# Changing a minibinder against AlkB homolog 7

The target is AlkB homolog 7, from Bilateria.

Target sequence: MQAIHGYRETERLHWGAAAQAVLARVRAQAFAEGSQLLGPVHVLDLDESGYIKPHIDSVKFCGSTIAGLSLLSDSVMRLVRENNTADWVELLLTRRSLYILRDGARFNFTHEILKDAESSFAGQKVARQRRISVICRNLPTSSEGKGANKC

Starting binder sequence: MSEEAERRIERILRRLRRRFPGIEVLVVSYDEETDTITVQLYDPKSGRFIILRYRRNGEREVLWRSR

Backbone model:
């Protein structure tokens, strides 16, 4: 699994109706109704010195959609096209923002969370602080009807 | 985020996906202080990135567009 530090805290995410309601909203906004989701919800707790290296999540275990709720602080996610490193974009993940990597963005771009020294958006510093992300993924499918089939 | 803001986001995303088939919504954020919703989009057909902001009064603006 590409989430090297796949936190076993998925069982702790059911600690209240409010947390379950937030997850239900994320799933409703990011995934088609009736989608099969990867069982554990990943919670990644990244301190201010932490970052996430460029990667593409496993296509064997994770489907066409990765969605994450980015909490506690602002951060910058960078997407870089795997076959053309000049084709990149930086995304501002404000506190409590939802990011969605689907189809082209999910399969053809690496994604990373910039370390503090590199962390800027539109020329302005975005200082790294503790960040918690809650990540949901769907399962791989051979069916048509999701954006994966358009590639 | 309030239930009202959630409904606004759902409506925005639904309309964007209908109007621009294949558009990829990369980031959705809500600013409680200004009651604004920002969406960052990628269009795989054109290879362009677009940032849109939606205010409470329904006003939409393009904050940034790649070439």
């Amino acid at each position: 699994m590409q989430a090297i530090h796949g936190y076993r805290e998925t069982e702790r995410l059911h600690w209240g109706a409010a947390a379950q309601a937030v997850l239900a909203r994320v799933r409703a906004q990011a995934f088609a109704e009736g989608s099969q989701l990867l069982g554990p919800v990943h919670v990644l707790d990244l301190d201010e010195s932490g970052y996430i290296k460029p990667h593409i999540d496993s296509v064997k275990f994770c489907g066409s959609t990765i969605a994450g709720l980015s909490l506690l602080s602002d951060s910058v996610m960078r997407l870089v096209r795997e076959n053309n490193t000049a084709d990149w974009v930086e995304l501002l993940l404000t506190r409590r923002s939802l990011y969605i990597l689907r189809d082209g963005a999910r399969f053809n771009f690496t994604h990373e969370i910039l370390k503090d020294a590199e962390s800027s958006f539109a020329g302005q510093k975005v200082a790294r602080q503790r960040r918690i992300s809650v990540i949901c993924r769907n399962l791989p499918t051979s069916s048509e009807g999701k954006g994966a089939n358009k590639c | 985020m309030s239930e009202e803001a959630e409904r606004r986001i759902e409506r925005i995303l639904r309309r964007l996906r209908r109007r621009f088939p294949g558009i990829e919504v990369l980031v959705v954020s809500y600013d409680e202080e200004t009651d604004t919703i920002t969406v960052q989009l990628y269009d795989p057909k054109s290879g362009r990135f677009i940032i849109l902001r939606y205010r409470r009064n329904g006003e939409r603006e393009v904050l940034w567009r790649s070439r």

Every structure and outcome here is a computer prediction, with nothing measured in a lab.

1. For binding to the target, is L26->A, in the binder's first strand, an upgrade or a downgrade? Result: a predicted downgrade. In the starting design, L26 rests against target L79 and L91, while its backbone hydrogen-bonds to that of target I100. The variant cannot be placed reliably on the target, perhaps because alanine is too short to reach those leucines. The starting design remains the parent sequence, the best so far and the basis for the next step.

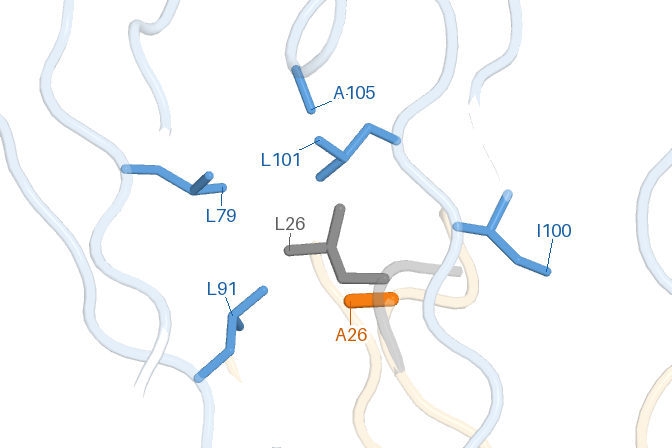
L26->A beside target L79, L91 and I100, with the old side chain in gray, the new one in orange and target residues in blue. Dashes in these pictures mark polar contacts in a single prediction; only those that persist from model to model count as bonds in the text.

2. What's the verdict on E24->I + L26->Q, both in the first strand? Result: very unfavourable, with much weaker predicted binding. Binder E24 lies against target G104 and A105 and hydrogen-bonds to their backbone, which an isoleucine side chain cannot do. Glutamine at 26 would bring a polar amide up to two target leucines. No dependable binding position emerges, and either change could be responsible.

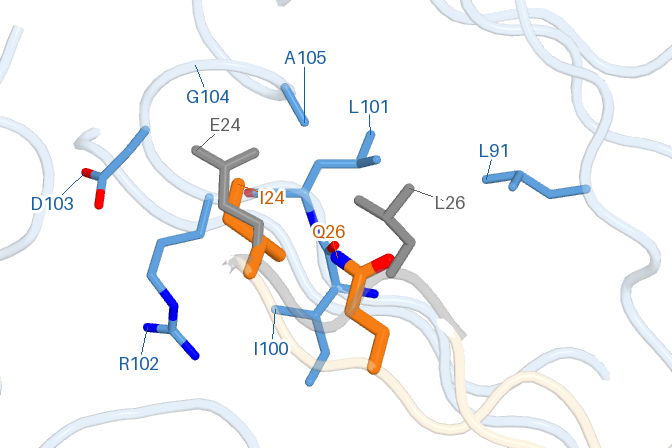
E24->I + L26->Q overlaid on the parent's pose, near target L91, I100, G104 and A105.

3. Is it true that E6->R + E24->V, in the first helix and first strand, would leave binding unaffected? Result: no, binding is predicted to drop. Binder E6 forms a salt bridge with target R25, so arginine would replace attraction with like charges. Valine also removes the hydrogen-bonding side chain at 24. Both are plausible costs, but the variant's placement is too uncertain to confirm either.

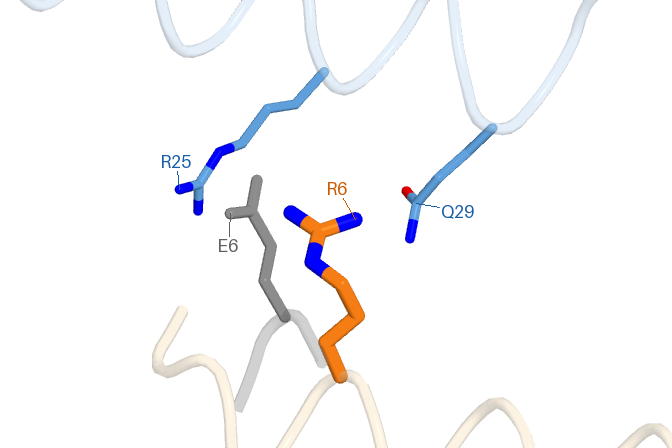
E6->R with target R25 and Q29.

4. Is Q40->W, in the second strand, an upgrade or a downgrade? Result: a large downgrade in predicted binding. The amide of binder Q40 hydrogen-bonds to the backbone of target L92. A bulky, rigid tryptophan probably cannot reproduce that geometry, and the modelled complex has no trustworthy arrangement.

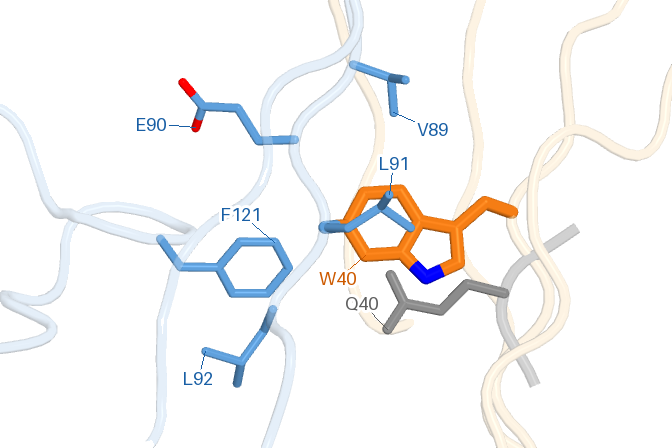
Q40->W among target V89, E90, L91, L92 and F121.

5. What's the verdict on Q40->L at the same site? Result: unfavourable, with weaker binding expected. Leucine is close to glutamine in size, but its side chain cannot hydrogen-bond to target L92. Where this variant sits is unclear, although the outcome suggests that excess bulk is not the only way to lose ground here.

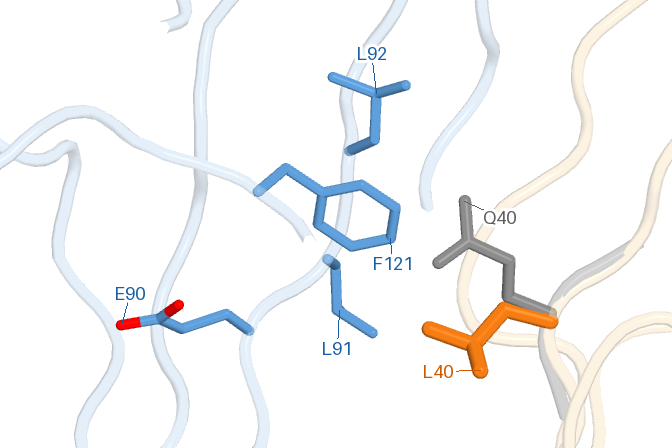
Q40->L superimposed on the parent's pose, beside target E90, L91, L92 and F121.

6. Would L26->G, in the first strand, leave binding unaffected? Result: no, predicted binding falls sharply. Glycine has no side chain to offer target L79 and L91. Its flexibility may also loosen the strand that pairs with target I100, though the variant gives no reliable complex in which to check this.

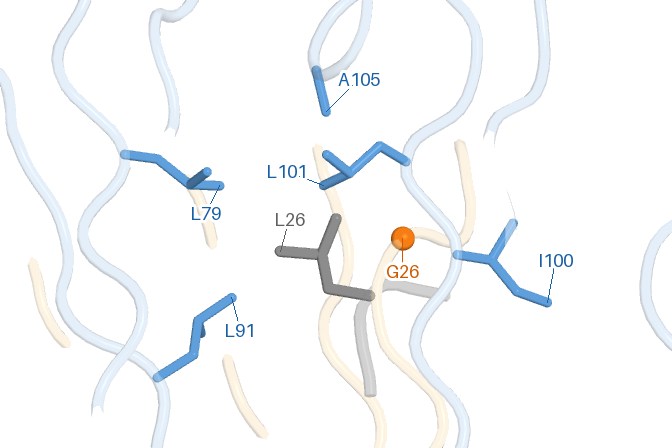
L26->G with target L79, L91 and I100.

7. Is L26->Y an upgrade or a downgrade for binding? Result: a large predicted downgrade. Tyrosine would put a broad ring and a hydroxyl where binder L26 meets target L79 and L91, and the binder's position becomes uncertain. In this parent sequence, leucine seems to fit better than the smaller, more polar or larger replacements tried.

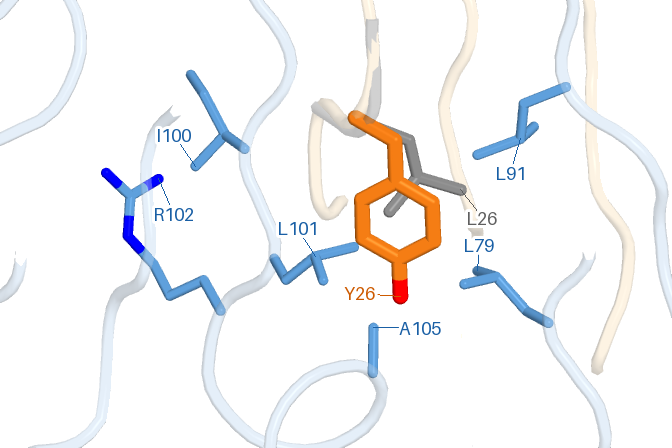
L26->Y near target L79, L91, I100 and R102.

8. What's the verdict on Q40->N, in the second strand? Result: unfavourable, with weaker modelled binding. Asparagine keeps the amide but is one carbon shorter, so it may fail to reach the backbone of target L92. With no well-defined complex this remains an inference, but all three replacements fit a need for both glutamine's length and its polar tip.

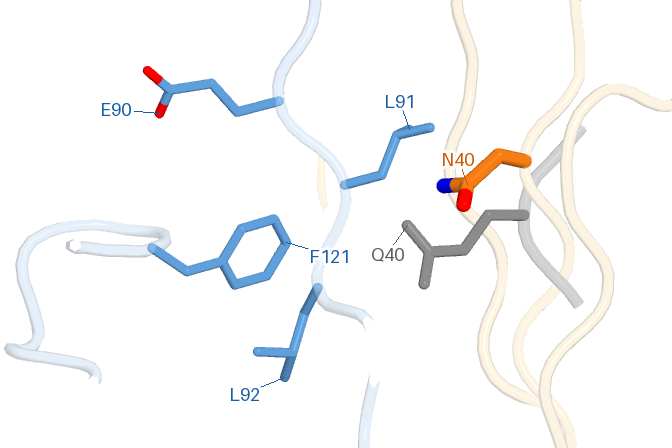
Q40->N beside target E90, L91, L92 and F121.

9. Is it true that F20->Y + E24->L, in a loop and the first strand, would leave binding unaffected? Result: no, predicted binding rises greatly. Binder position 20 has no lasting target contact before or after. Position 24 gives up its hydrogen bonds to target G104 and A105, pairs its backbone with that of R102 and lies against D103 and G104. Longer strand pairing is a plausible explanation, but neither change is tested alone. Both enter the new parent sequence.

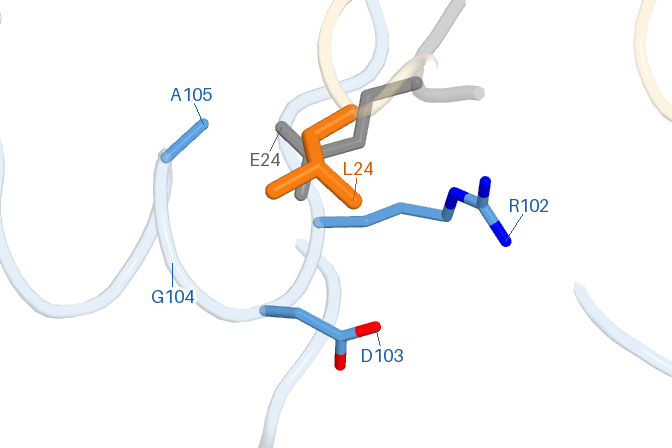
E24->L with target R102, D103, G104 and A105.

10. Is L24->E + R65->A, in the first and fourth strands, an upgrade or a downgrade? Result: a predicted downgrade. Binder E24 recovers its hydrogen bonds to target G104 and A105, but loses the pairing with R102 and brings a negative charge close to D103. Binder position 65 makes no persistent contact either way. Other contacts shift too: binder Y42 gains a hydrogen bond to target R81, while binder F49 and I51 leave target L91 and F121. Repulsion and lost pairing may explain the drop, although R65->A could contribute.

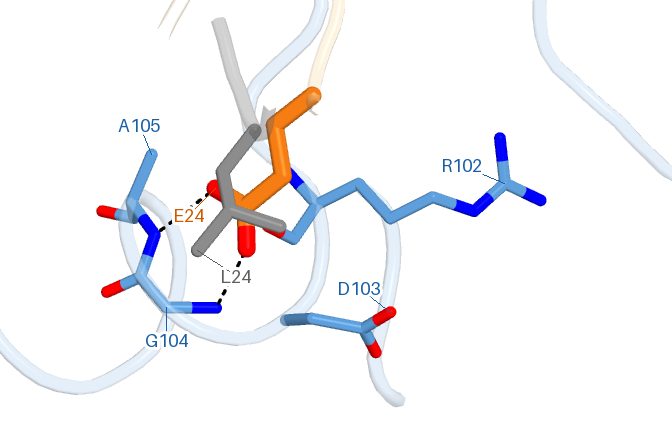
L24->E next to target R102, D103, G104 and A105.

11. What's the verdict on I23->W, in the loop before the first strand? Result: strongly unfavourable, with much weaker binding predicted. Neither side chain engages the target consistently. However, binder Q40 moves its hydrogen bond from the backbone of target L92 to that of E90 and now touches target L91, which binder F49 leaves. The large ring may disturb the interface indirectly, by altering the binder's own packing.

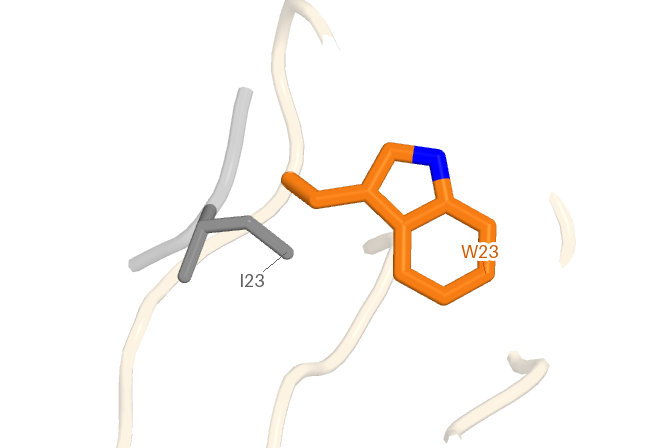
I23->W, with no target residue near enough to be drawn.

12. Would Y42->K, in the second strand, leave binding unaffected? Result: no, computed binding drops steeply. In the parent sequence, Y42 sits against target V89 and F109, a nonpolar surface well suited to an aromatic ring. Flexible, charged lysine keeps no stable hold on the target, which probably accounts for much of the loss. The salt bridge from binder E32 to target R96 also disappears.

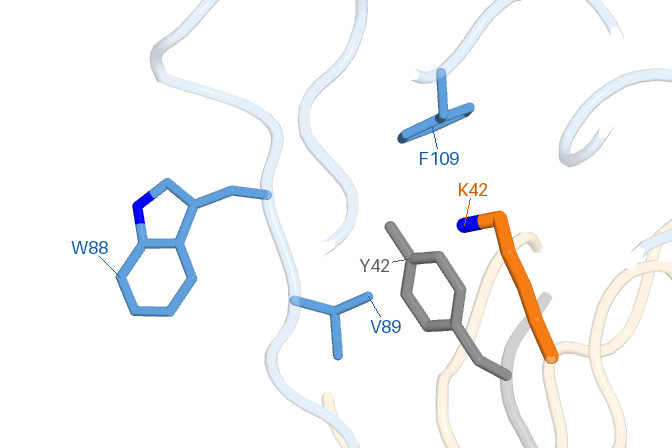
Y42->K with target W88, V89 and F109.

13. For binding, is E6->L, in the first helix, an upgrade or a downgrade? Result: a large predicted downgrade. Both side chains lie against target R25, and binder E10 even gains a salt bridge to it. Glutamate may suit this positively charged neighbourhood better than leucine, but E6 has no salt bridge to lose in this parent sequence. The contacts do not explain so large a drop.

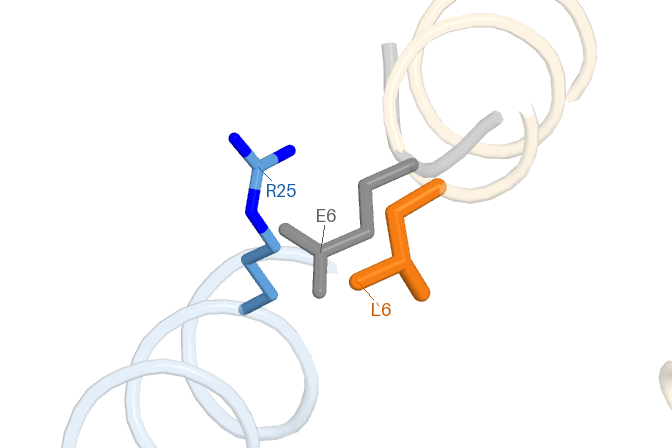
L6 replacing E6 (E6->L) beside target R25.

14. What's the verdict on L26->A, now that the parent sequence carries Y20 and L24? Result: favourable, as predicted binding improves. Here binder L26 no longer lies against target L79 and L91. It supplies only a backbone hydrogen bond to target I100, which alanine keeps. In the variant, binder V25 covers those two leucines and binder E6 gains a backbone hydrogen bond to target Q29, while contacts with target S97 and F121 are lost. Trimming an idle side chain may let the binder settle better, whereas the same change in step 1 removes one that is in use. A26 joins the parent sequence.

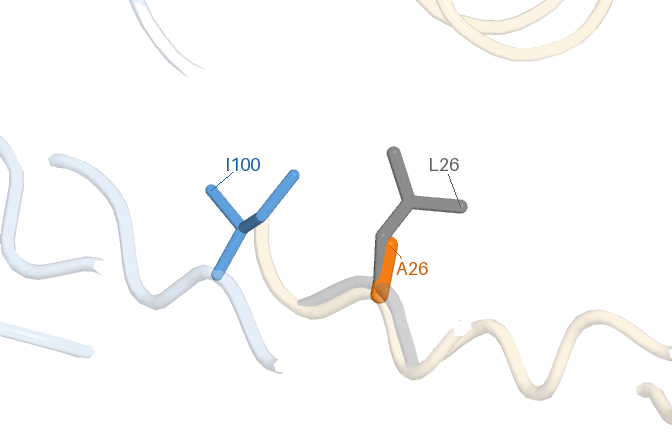
L26->A next to target I100.

15. Is it true that L24->V + Q40->S, in the first and second strands, would leave binding unaffected? Result: no, binding is expected to fall a long way. Valine is shorter than binder L24, which lies along target R102, D103 and G104. Serine probably cannot span the gap that binder Q40 bridges to target L92. The variant has no dependable placement, and the two effects cannot be separated.

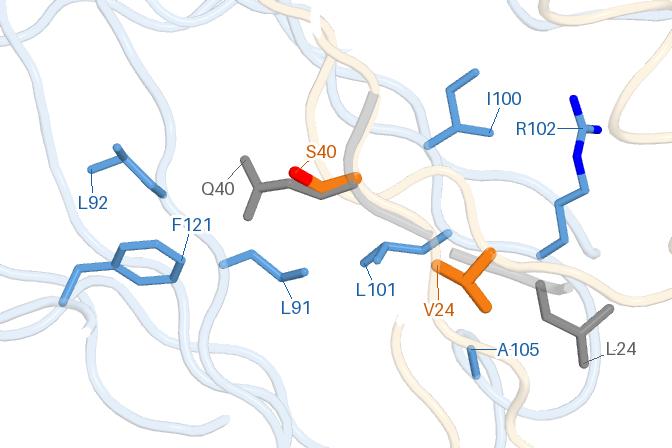
L24->V + Q40->S overlaid on the parent's pose, with target L91, L92, R102 and A105.

16. Is E10->N, in the first helix, an upgrade or a downgrade? Result: neither, just a sideways move in predicted binding. Binder E10 rests against target A28 and Q29, whereas asparagine hydrogen-bonds to Q29. Meanwhile binder E6 loses its backbone hydrogen bond to that same residue, so gains and losses may roughly cancel. The parent sequence keeps E10.

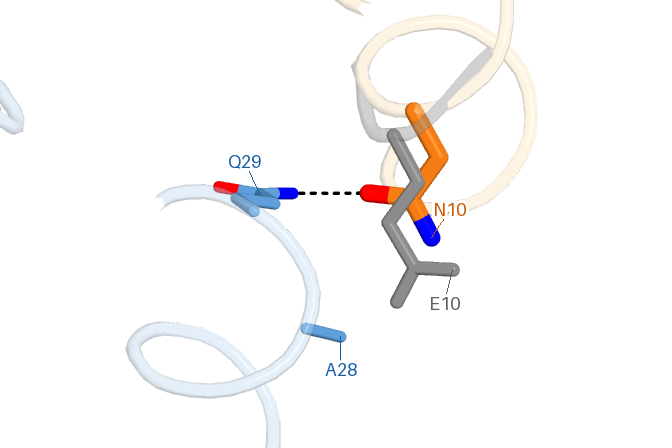
E10->N with target A28 and Q29.

17. What's the verdict on L24->N, in the first strand? Result: very unfavourable, with far weaker modelled binding. Asparagine loses the backbone pairing with target R102 and the packing along R102, D103 and G104, and only grazes A105. The two side chains are similar in size, so this single change suggests that leucine's nonpolar character helps hold this end of the strand in place.

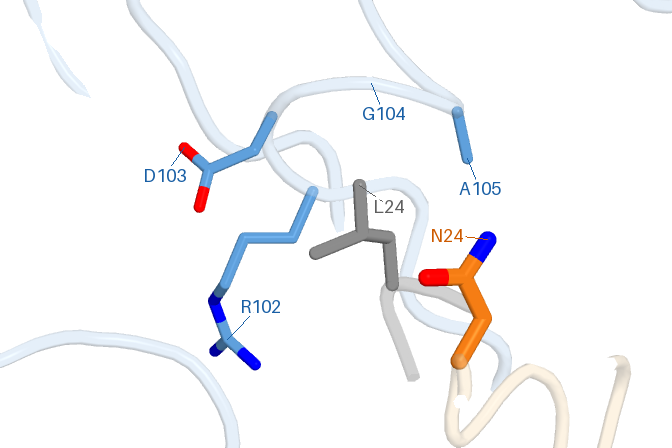
L24->N near target R102, D103, G104 and A105.

18. Would E6->Y + A26->L, in the first helix and first strand, leave binding unaffected? Result: no, predicted binding drops greatly. Tyrosine still touches target R25 but lacks the backbone hydrogen bond to Q29, while leucine keeps the pairing with target I100. Binder I9 and E10 come away from target Q29, and binder L24 from target D103. A new salt bridge from binder E3 to target R25 and restored contacts with target S97 and F121 apparently do not compensate. Either change may contribute, and neither is kept.

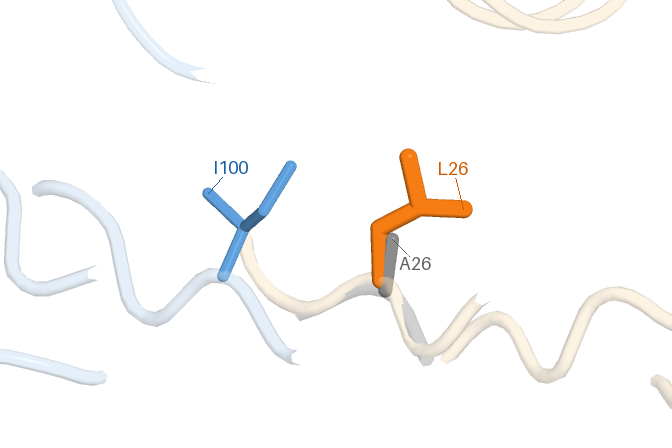
A26->L beside target I100.

The best design overall comes from step 14 and carries F20->Y + E24->L + L26->A. It is predicted to bind far better than the starting design, and its interface is modelled with confidence.

Final binder sequence: MSEEAERRIERILRRLRRRYPGILVAVVSYDEETDTITVQLYDPKSGRFIILRYRRNGEREVLWRSR

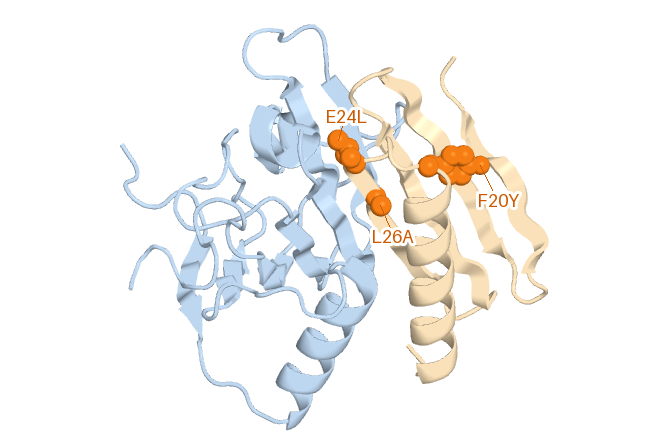
The whole final complex, with the target in pale blue, the binder in pale orange and the side chains that differ from the start as orange spheres.

Against this target, the predictions favour a binder strand whose backbone at positions 24, 26 and 28 pairs with target R102, I100 and L98. In between, binder V25 and V27 cover a largely nonpolar patch of target L79, L91, L93, Y99 and L101. Leucine is the preferred residue tried at binder position 24, where asparagine, and probably glutamate, should be avoided. Position 26 depends on context: leucine is favoured while it reaches target L79 and L91, and alanine once only its backbone is engaged.

On the binder's second strand, the predictions favour glutamine at 40 to reach the backbone of target L92, over shorter, nonpolar or bulky replacements. At 42 they favour aromatic tyrosine over lysine against target V89 and F109. On the first helix, they favour keeping glutamate at 6 near target R25 and Q29, while position 10 accepts glutamate or asparagine. Binder E32 adds a salt bridge to target R96, though no step tests it directly. Tryptophan at binder position 23 is best avoided, a reminder that a residue without direct target contact can still weaken predicted binding.